User: The target is a UAS domain-containing protein from Mesangiospermae, possibly just one domain: MGHLTRAKLEASSLDKWLLINLQSTEEFSSHMLNRDTWANEAVAQTIRSNFIFWQVYQDTGEGRKVCTYYHLVSVPAILLIDPITGQKMRGWSGMVYPDSLLEDLMPYLEKGPKEHHAAQPQKRPRKVDQETSMVRQ
The starting nanobody is: EVQLVESGGGLVQPGGSLRLSCTASGMIFEILFMGWYRQAPGNQRELAATIFRGGTTIYADSVKGRFTISRDKNTVYLQMNSLKPEDTAVYYCHLLARVKTRRFGFYWGQGTQVTVSS

Modelled complex:
């Protein structure tokens, strides 16, 4: 598993949201997530088919970068990331159960990153650097 | 427990049409989404179309405008028009459903062959 930049490039190229699982070996909630949520077959199948999933520990260089960039104050954390912009679309802290996670993920299954950006407002009336929409194949 | 029964596949000429159906049976409390993946020889399985419990639909770019997904209760349909040789694949019905108050299940059909060939 590469670092954050590689995960974003993979997610962007496949038009999938990036799902980051930030863990600690010292937190009981991380163990509960692994046992009860990530191992749940419906969760695993849904994520494998529809997201890029990246797991990282807070006490690694990669994990510290994620914590700093997204201003995280606690672990475990689950982050849903727009792979084009790096924006956090949604976050979960602590334990989240399989049914709650699946319900929360449904809107992101219904619209991927490219479609999200295609809905962006068009040009402004003043002359400014116009950032072209990231909607490309 | 939950079973998916697929039908409607077969051999068709380019430009032709087929209609796939898939019926979910068993103890199902709520269907969150149903749809179709397909796998051509030598390729990975890819999404073709999905319909969600609220009626929202998504399609792969390669089938937009040609395929239409719809649902009636526990049966999902895929109307495939203007078929091309590159649509040749095994089509797998899939389903995410609540089977108890706190339990979801993800299920696959056995697959049905669609062949678009002269």
């Amino acid at each position: 598993m590469g670092h954050l930049t590689r995960a974003k490039l993979e997610a962007s190229s496949l038009d999938k949201w990036l799902l980051i699982n930030l863990q600690s070996t010292e937190e009981f909630s991380s163990h509960m997530l692994n046992r009860d949520t990530w191992a749940n077959e419906a969760v695993a199948q849904t994520i494998r088919s529809n997201f890029i999933f990246w797991q990282v520990y807070q006490d690694t260089g990669e994990g510290r970068k994620v914590c700093t960039y997204y201003h995280l104050v606690s672990v475990p954390a689950i982050l849903l990331i727009d792979p084009i912009t790096g924006q956090k679309m949604r976050g979960w802290s602590g334990m989240v159960y399989p049914d709650s996670l699946l319900e929360d993920l449904m809107p992101y299954l219904e619209k991927g990153p490219k479609e999200h950006h295609a809905a962006q407002p068009q040009k402004r009336p003043r002359k400014v650097d116009q950032e072209t929409s990231m909607v490309r194949q | 427990e939950v079973q998916l029964v697929e039908s409607g596949g077969g051999l068709v000429q380019p430009g032709g049409s087929l209609r796939l159906s898939c019926t979910a049976s068993g103890m199902i409390f709520e269907i969150l989404f149903m749809g179709w993946y397909r796998q051509a020889p030598g390729n990975q399985r890819e999404l073709a179309a999905t319909i969600f419990r609220g009626g929202t639909t998504i399609y792969a770019d390669s089938v937009k405008g040609r395929f239409t997904i719809s649902r009636d209760k526990n049966t999902v349909y895929l109307q495939m028009n203007s078929l091309k040789p590159e649509d040749t694949a095994v089509y797998y019905c899939h389903l995410l459903a609540r089977v108890k108050t706190r339990r979801f299940g993800f299920y696959w059909g056995q697959g049905t062959q669609v062949t678009v060939s002269s």
Where do they meet?

Expert: All structures and binding effects here are computed, not measured. Numbering runs sequentially along each chain.

The site is mostly helical. Binder L32 and F33 (CDR1) cover target M106, while binder F52, T56 and I58 (CDR2) gather around target E110. Binder R53 and R98 form salt bridges with target E103. In CDR3, binder F104 lies against target D99, L102 and E103, and binder F106 against target A42 and Q45.

User: Would F104I improve our hit?

Expert: Yes, a large predicted improvement, making this the working design. Isoleucine keeps the contacts with target D99 and L102, leaves E103, and gains a backbone hydrogen bond to D99. The smaller side chain probably lets the loop settle closer.

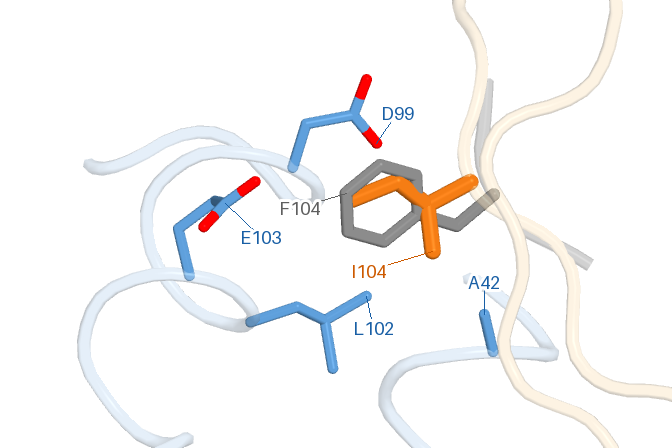
F104I near target D99, L102 and E103, with the old side chain gray, the new orange and target residues blue. Dashes in these pictures mark polar contacts in a single prediction; some don't hold up in repeat predictions, and the text doesn't count them.

User: Suppose L96M/I104R were present. Would the binder be poorer?

Expert: Yes, far poorer in prediction, with no reliable pose. Binder L96 in CDR3 only grazes the target, whereas I104 rests on target L102. A charge may suit that hydrophobic spot badly, though neither swap is isolated.

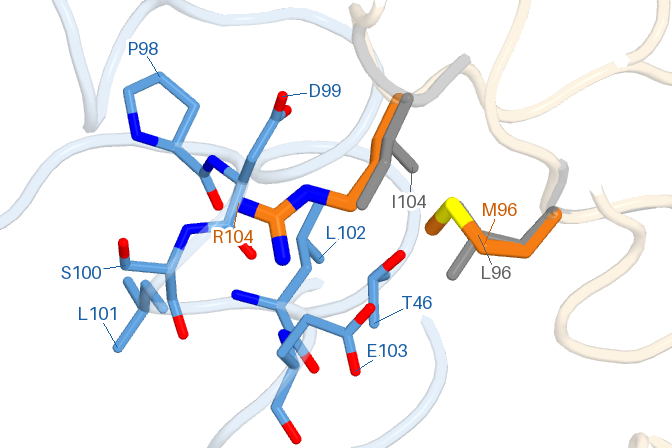
L96M/I104R laid onto the earlier pose, near target T46, D99 and L102.

User: Does it bind better with F33Q/R53S?

Expert: No, it is predicted to be much worse, and its placement becomes uncertain. The swaps remove a ring covering target M106 and L109 and a salt bridge to target E103, which this pose may depend on.

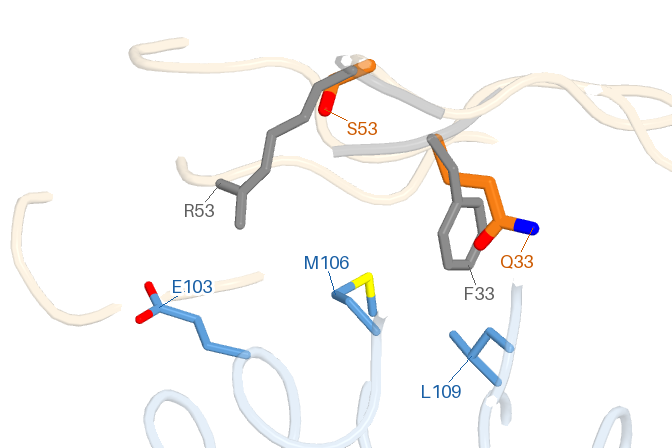
F33Q/R53S near target E103, M106 and L109.

User: Would F52N/R102N/G105W/F106K be an improvement?

Expert: No, a large computed setback, without a trustworthy pose. Binder R102 and G105 are marginal, but F52 covers target M106, L109 and E110, and F106 covers target A42 and Q45. Making both rings polar plausibly costs too much packing.

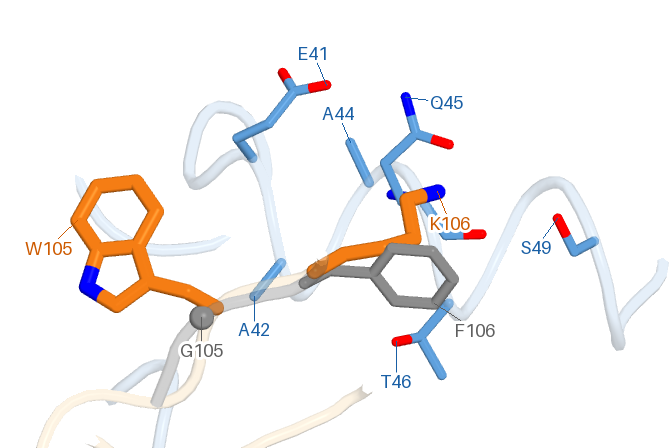
G105W/F106K laid onto the earlier pose, near target A42 and Q45.

User: Would R53N/R103N/G105P/F106Y make it poorer?

Expert: Yes, much poorer in the model, which cannot place it reliably. Binder R103 only brushes target D99, but R53 supplies a salt bridge to target E103. Losing that, or stiffening CDR3 with proline, could be responsible.

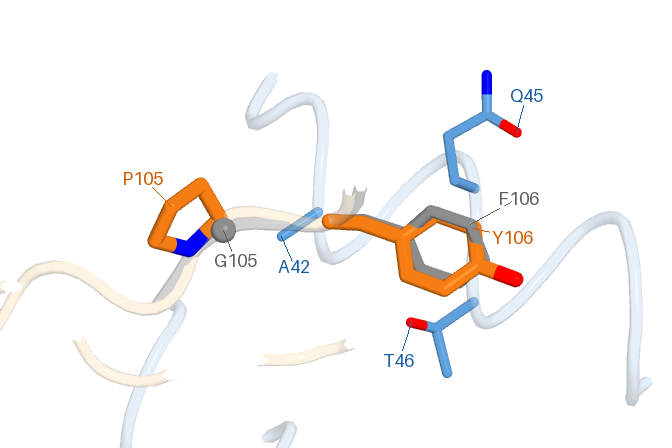
G105P/F106Y laid onto the earlier pose, near target A42, Q45 and T46.

User: Is binding better with L32R/F52L/T56S/L96F?

Expert: No, predicted binding is far worse, again with no dependable pose. A charge replaces the leucine touching target M106, both residues swapped beside target E110 shrink, and binder position 96 grows. Their effects cannot be separated.

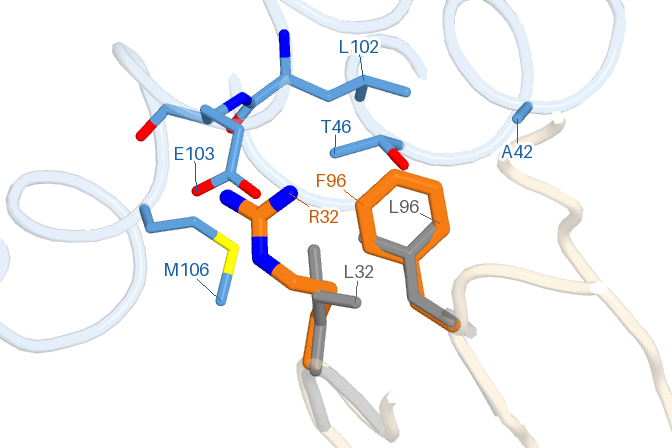
L32R/L96F laid onto the earlier pose, near target T46 and M106.

User: Would F106W alone improve the working design?

Expert: No, a predicted setback. Tryptophan keeps target A42 and Q45 and also reaches T46, so the contacts do not explain the loss.

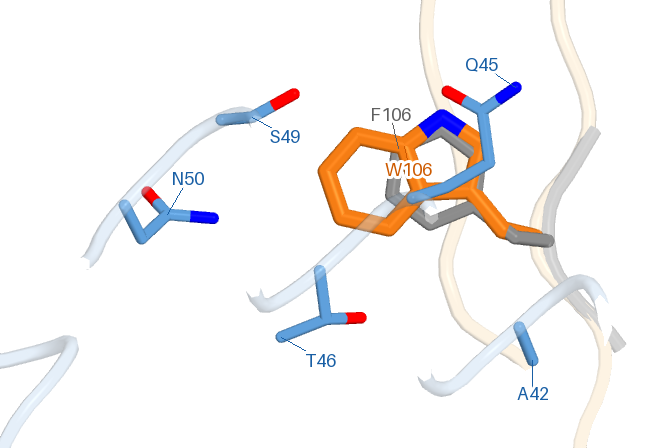
F106W near target A42, Q45 and T46.

User: Suppose F33P/R53A/L96F/F106W were present. Poorer?

Expert: Yes, far poorer by computation, and no convincing pose emerges. Binder F33's hydrophobic contacts and R53's salt bridge are given up, while added CDR3 bulk may crowd the surface near target A42.

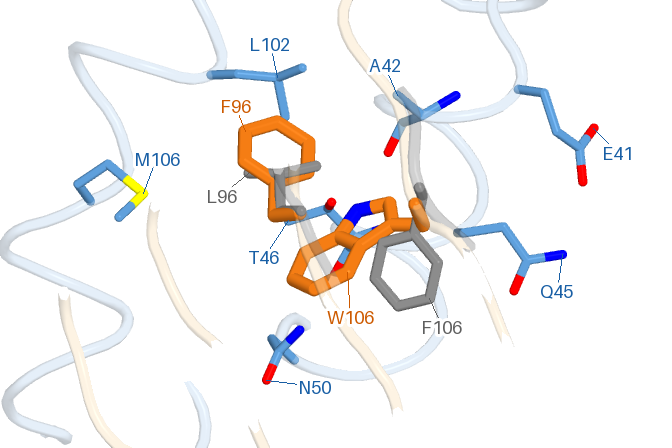
L96F/F106W laid onto the earlier pose, near target A42, Q45 and M106.

User: Does it bind better with F52A/T56R?

Expert: Yes, better in prediction, and this becomes the working design. Alanine keeps only target L109 from the ring's contacts. Arginine trades threonine's hydrogen bond to target E110 for bonds to the target backbone at D15 and L109, lying along E110, K111 and G112. Its length and hydrogen-bond donors seem suited to that backbone.

The pose also shifts: binder F33 leaves target M106 for T46 and S49, and binder R53 loses its bridge to target E103.

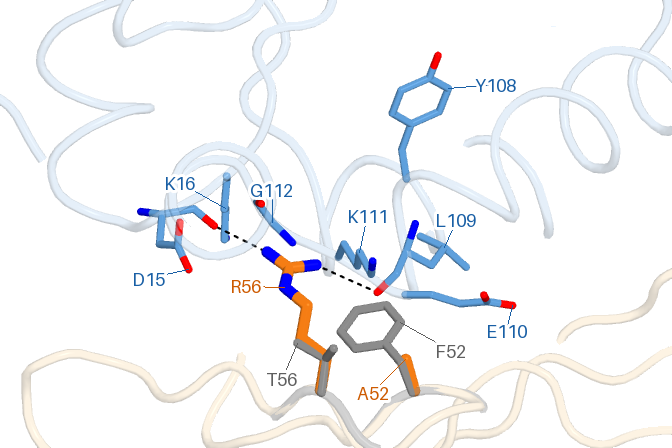
F52A/T56R near target D15, L109 and E110, with the old binder laid onto the new pose.

User: Would F33Q/R53S/T101S/F106W improve on that?

Expert: Yes, a predicted improvement, giving a new working design. Binder Q33 exchanges packing for a hydrogen bond to target N50. Binder R53, by now bridging to target E110, gives way to a serine that hydrogen-bonds to it, joined by binder G54's backbone. Binder W106 holds target A42 and Q45 but loses E41, and position 101 stays unengaged.

Three of these swaps lost earlier, so the shifted pose probably changes what fits.

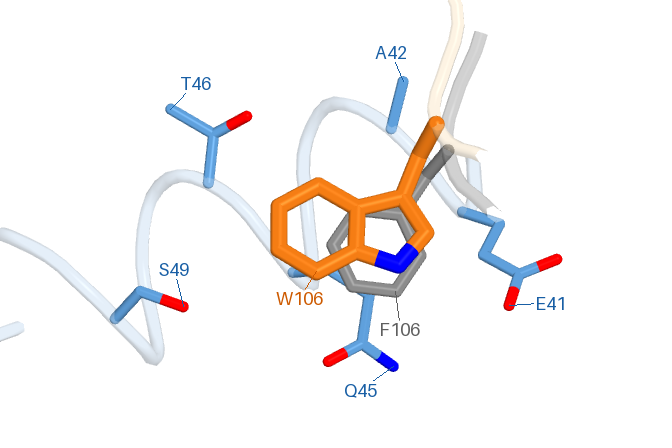
F106W near target E41, A42 and Q45.

User: Would V99L/K100L/R102G/G105E make it poorer?

Expert: No, it is predicted to be about as good, so the working design stays. These CDR3 positions make little or no target contact before or after, which likely explains the tolerance.

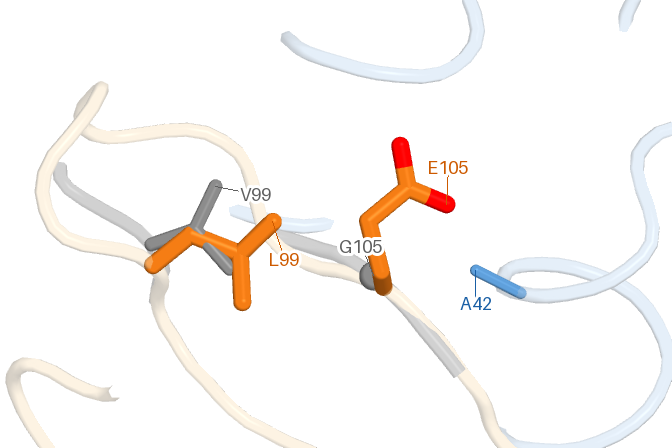
V99L/G105E with target A42.

User: Does it bind better with L32G/L96I/R98H/R103I?

Expert: No, modelled binding is far worse. Binder R98's salt bridge to target E103 becomes a hydrogen bond, and binder R103's bridge to target D99 disappears. Glycine nearly lets go of target M106, though binder I96 still touches it. Binder R102 picks up target E103, apparently too little compensation.

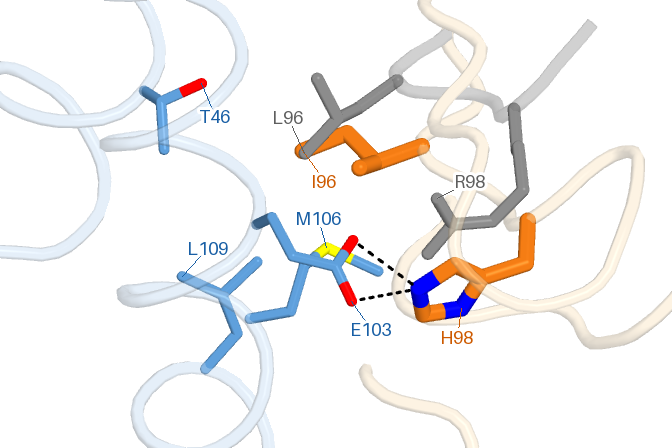
L96I/R98H near target E103 and M106.

User: Would G54P/I58L/R103G/I104M be an improvement?

Expert: No, a computed setback. Proline lacks a backbone NH, and the hydrogen bonds from binder positions 54 and 53 to target E110 are lost, as is the bridge to target D99. Binder L58 moves from target N50 to K16, while binder M104 keeps isoleucine's partners. The polar losses seem the likelier cause.

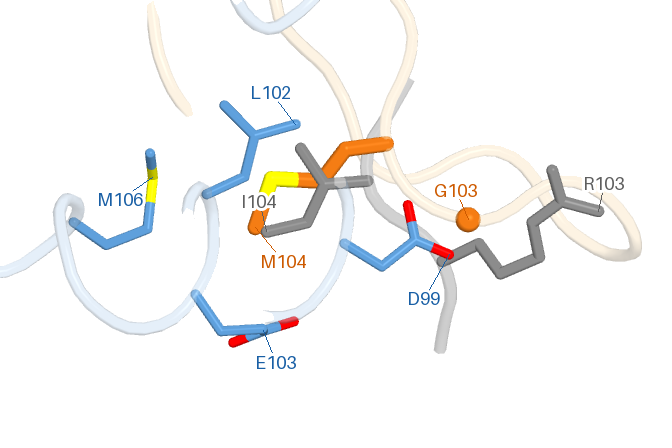
R103G/I104M near target D99, L102, E103 and M106.

User: Suppose Q33F/R56T/I104F/W106F were present. Would it be poorer?

Expert: Yes, predicted to be much poorer, with no settled pose. These starting residues displace the side chains that bond to target N50 and the D15 and L109 backbone. With binder A52 and S53 retained, the design may lack the anchors for either pose.

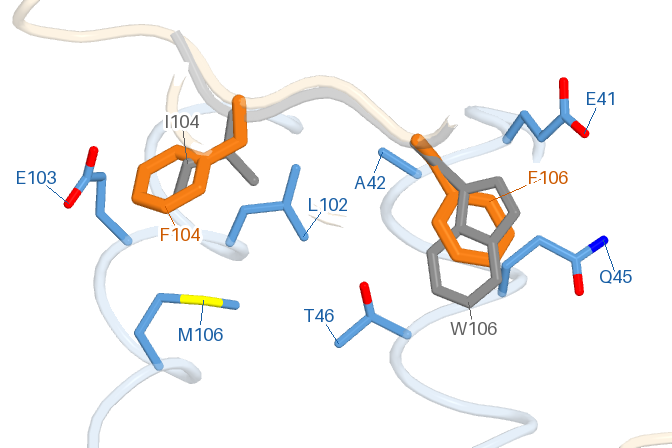
I104F/W106F laid onto the earlier pose, near target A42, Q45 and L102.

User: Does it bind better with L32I/I104V?

Expert: No, worse in prediction. Binder I32 still touches target M106, but the shorter V104 loses target E103, and framework Y37 loses target R48 and S49. Even conservative swaps seem able to disturb the fit.

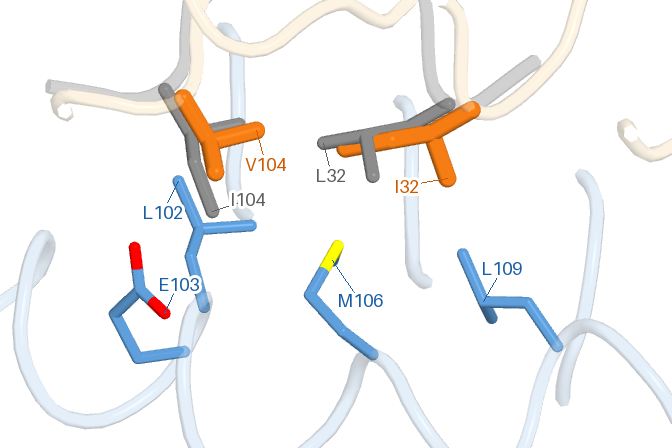
L32I/I104V near target L102, E103 and M106.

User: Which design is best overall?

Expert: The working design, F33Q/F52A/R53S/T56R/T101S/F104I/F106W, is predicted to bind far better than the start, with a confidently modelled interface: EVQLVESGGGLVQPGGSLRLSCTASGMIFEILQMGWYRQAPGNQRELAATIASGGRTIYADSVKGRFTISRDKNTVYLQMNSLKPEDTAVYYCHLLARVKSRRIGWYWGQGTQVTVSS

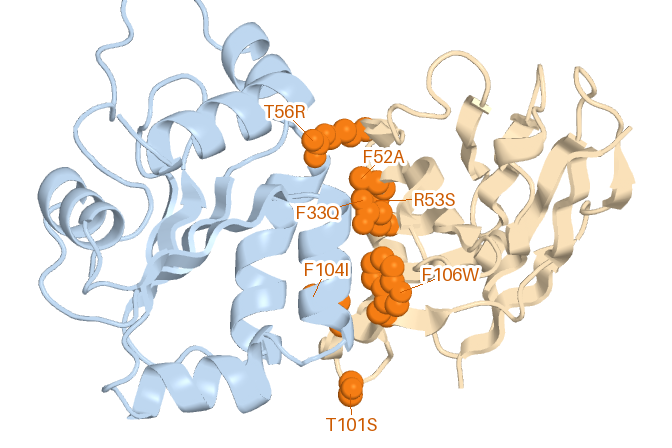
The final complex, target pale blue and binder pale orange, with side chains that differ from the start as orange spheres.

User: What does this target want from a binder?

Expert: The predictions favor aliphatic side chains around target L102 and M106, from binder L32, L96 and especially I104, with arginines at binder 98 and 103 meeting target E103 and D99. In CDR2 they favor small residues at 52 to 54, with S53 and G54 bonding to target E110, and a long R56 reaching the target backbone. Binder Q33 supplies a polar partner for target N50, and an aromatic at binder 106 covers target A42 and Q45. Framework Y37, R45 and W108 engage the target helix from E41 to S49.

Binder 99 to 102 and 105 look permissive in this pose. Judging from combined swaps, avoid charge or lost bulk at binder 32 and 104, proline at 54, and stripping the salt bridges. Q33, S53 and W106 are favored only as a group, after F52A/T56R has shifted the pose.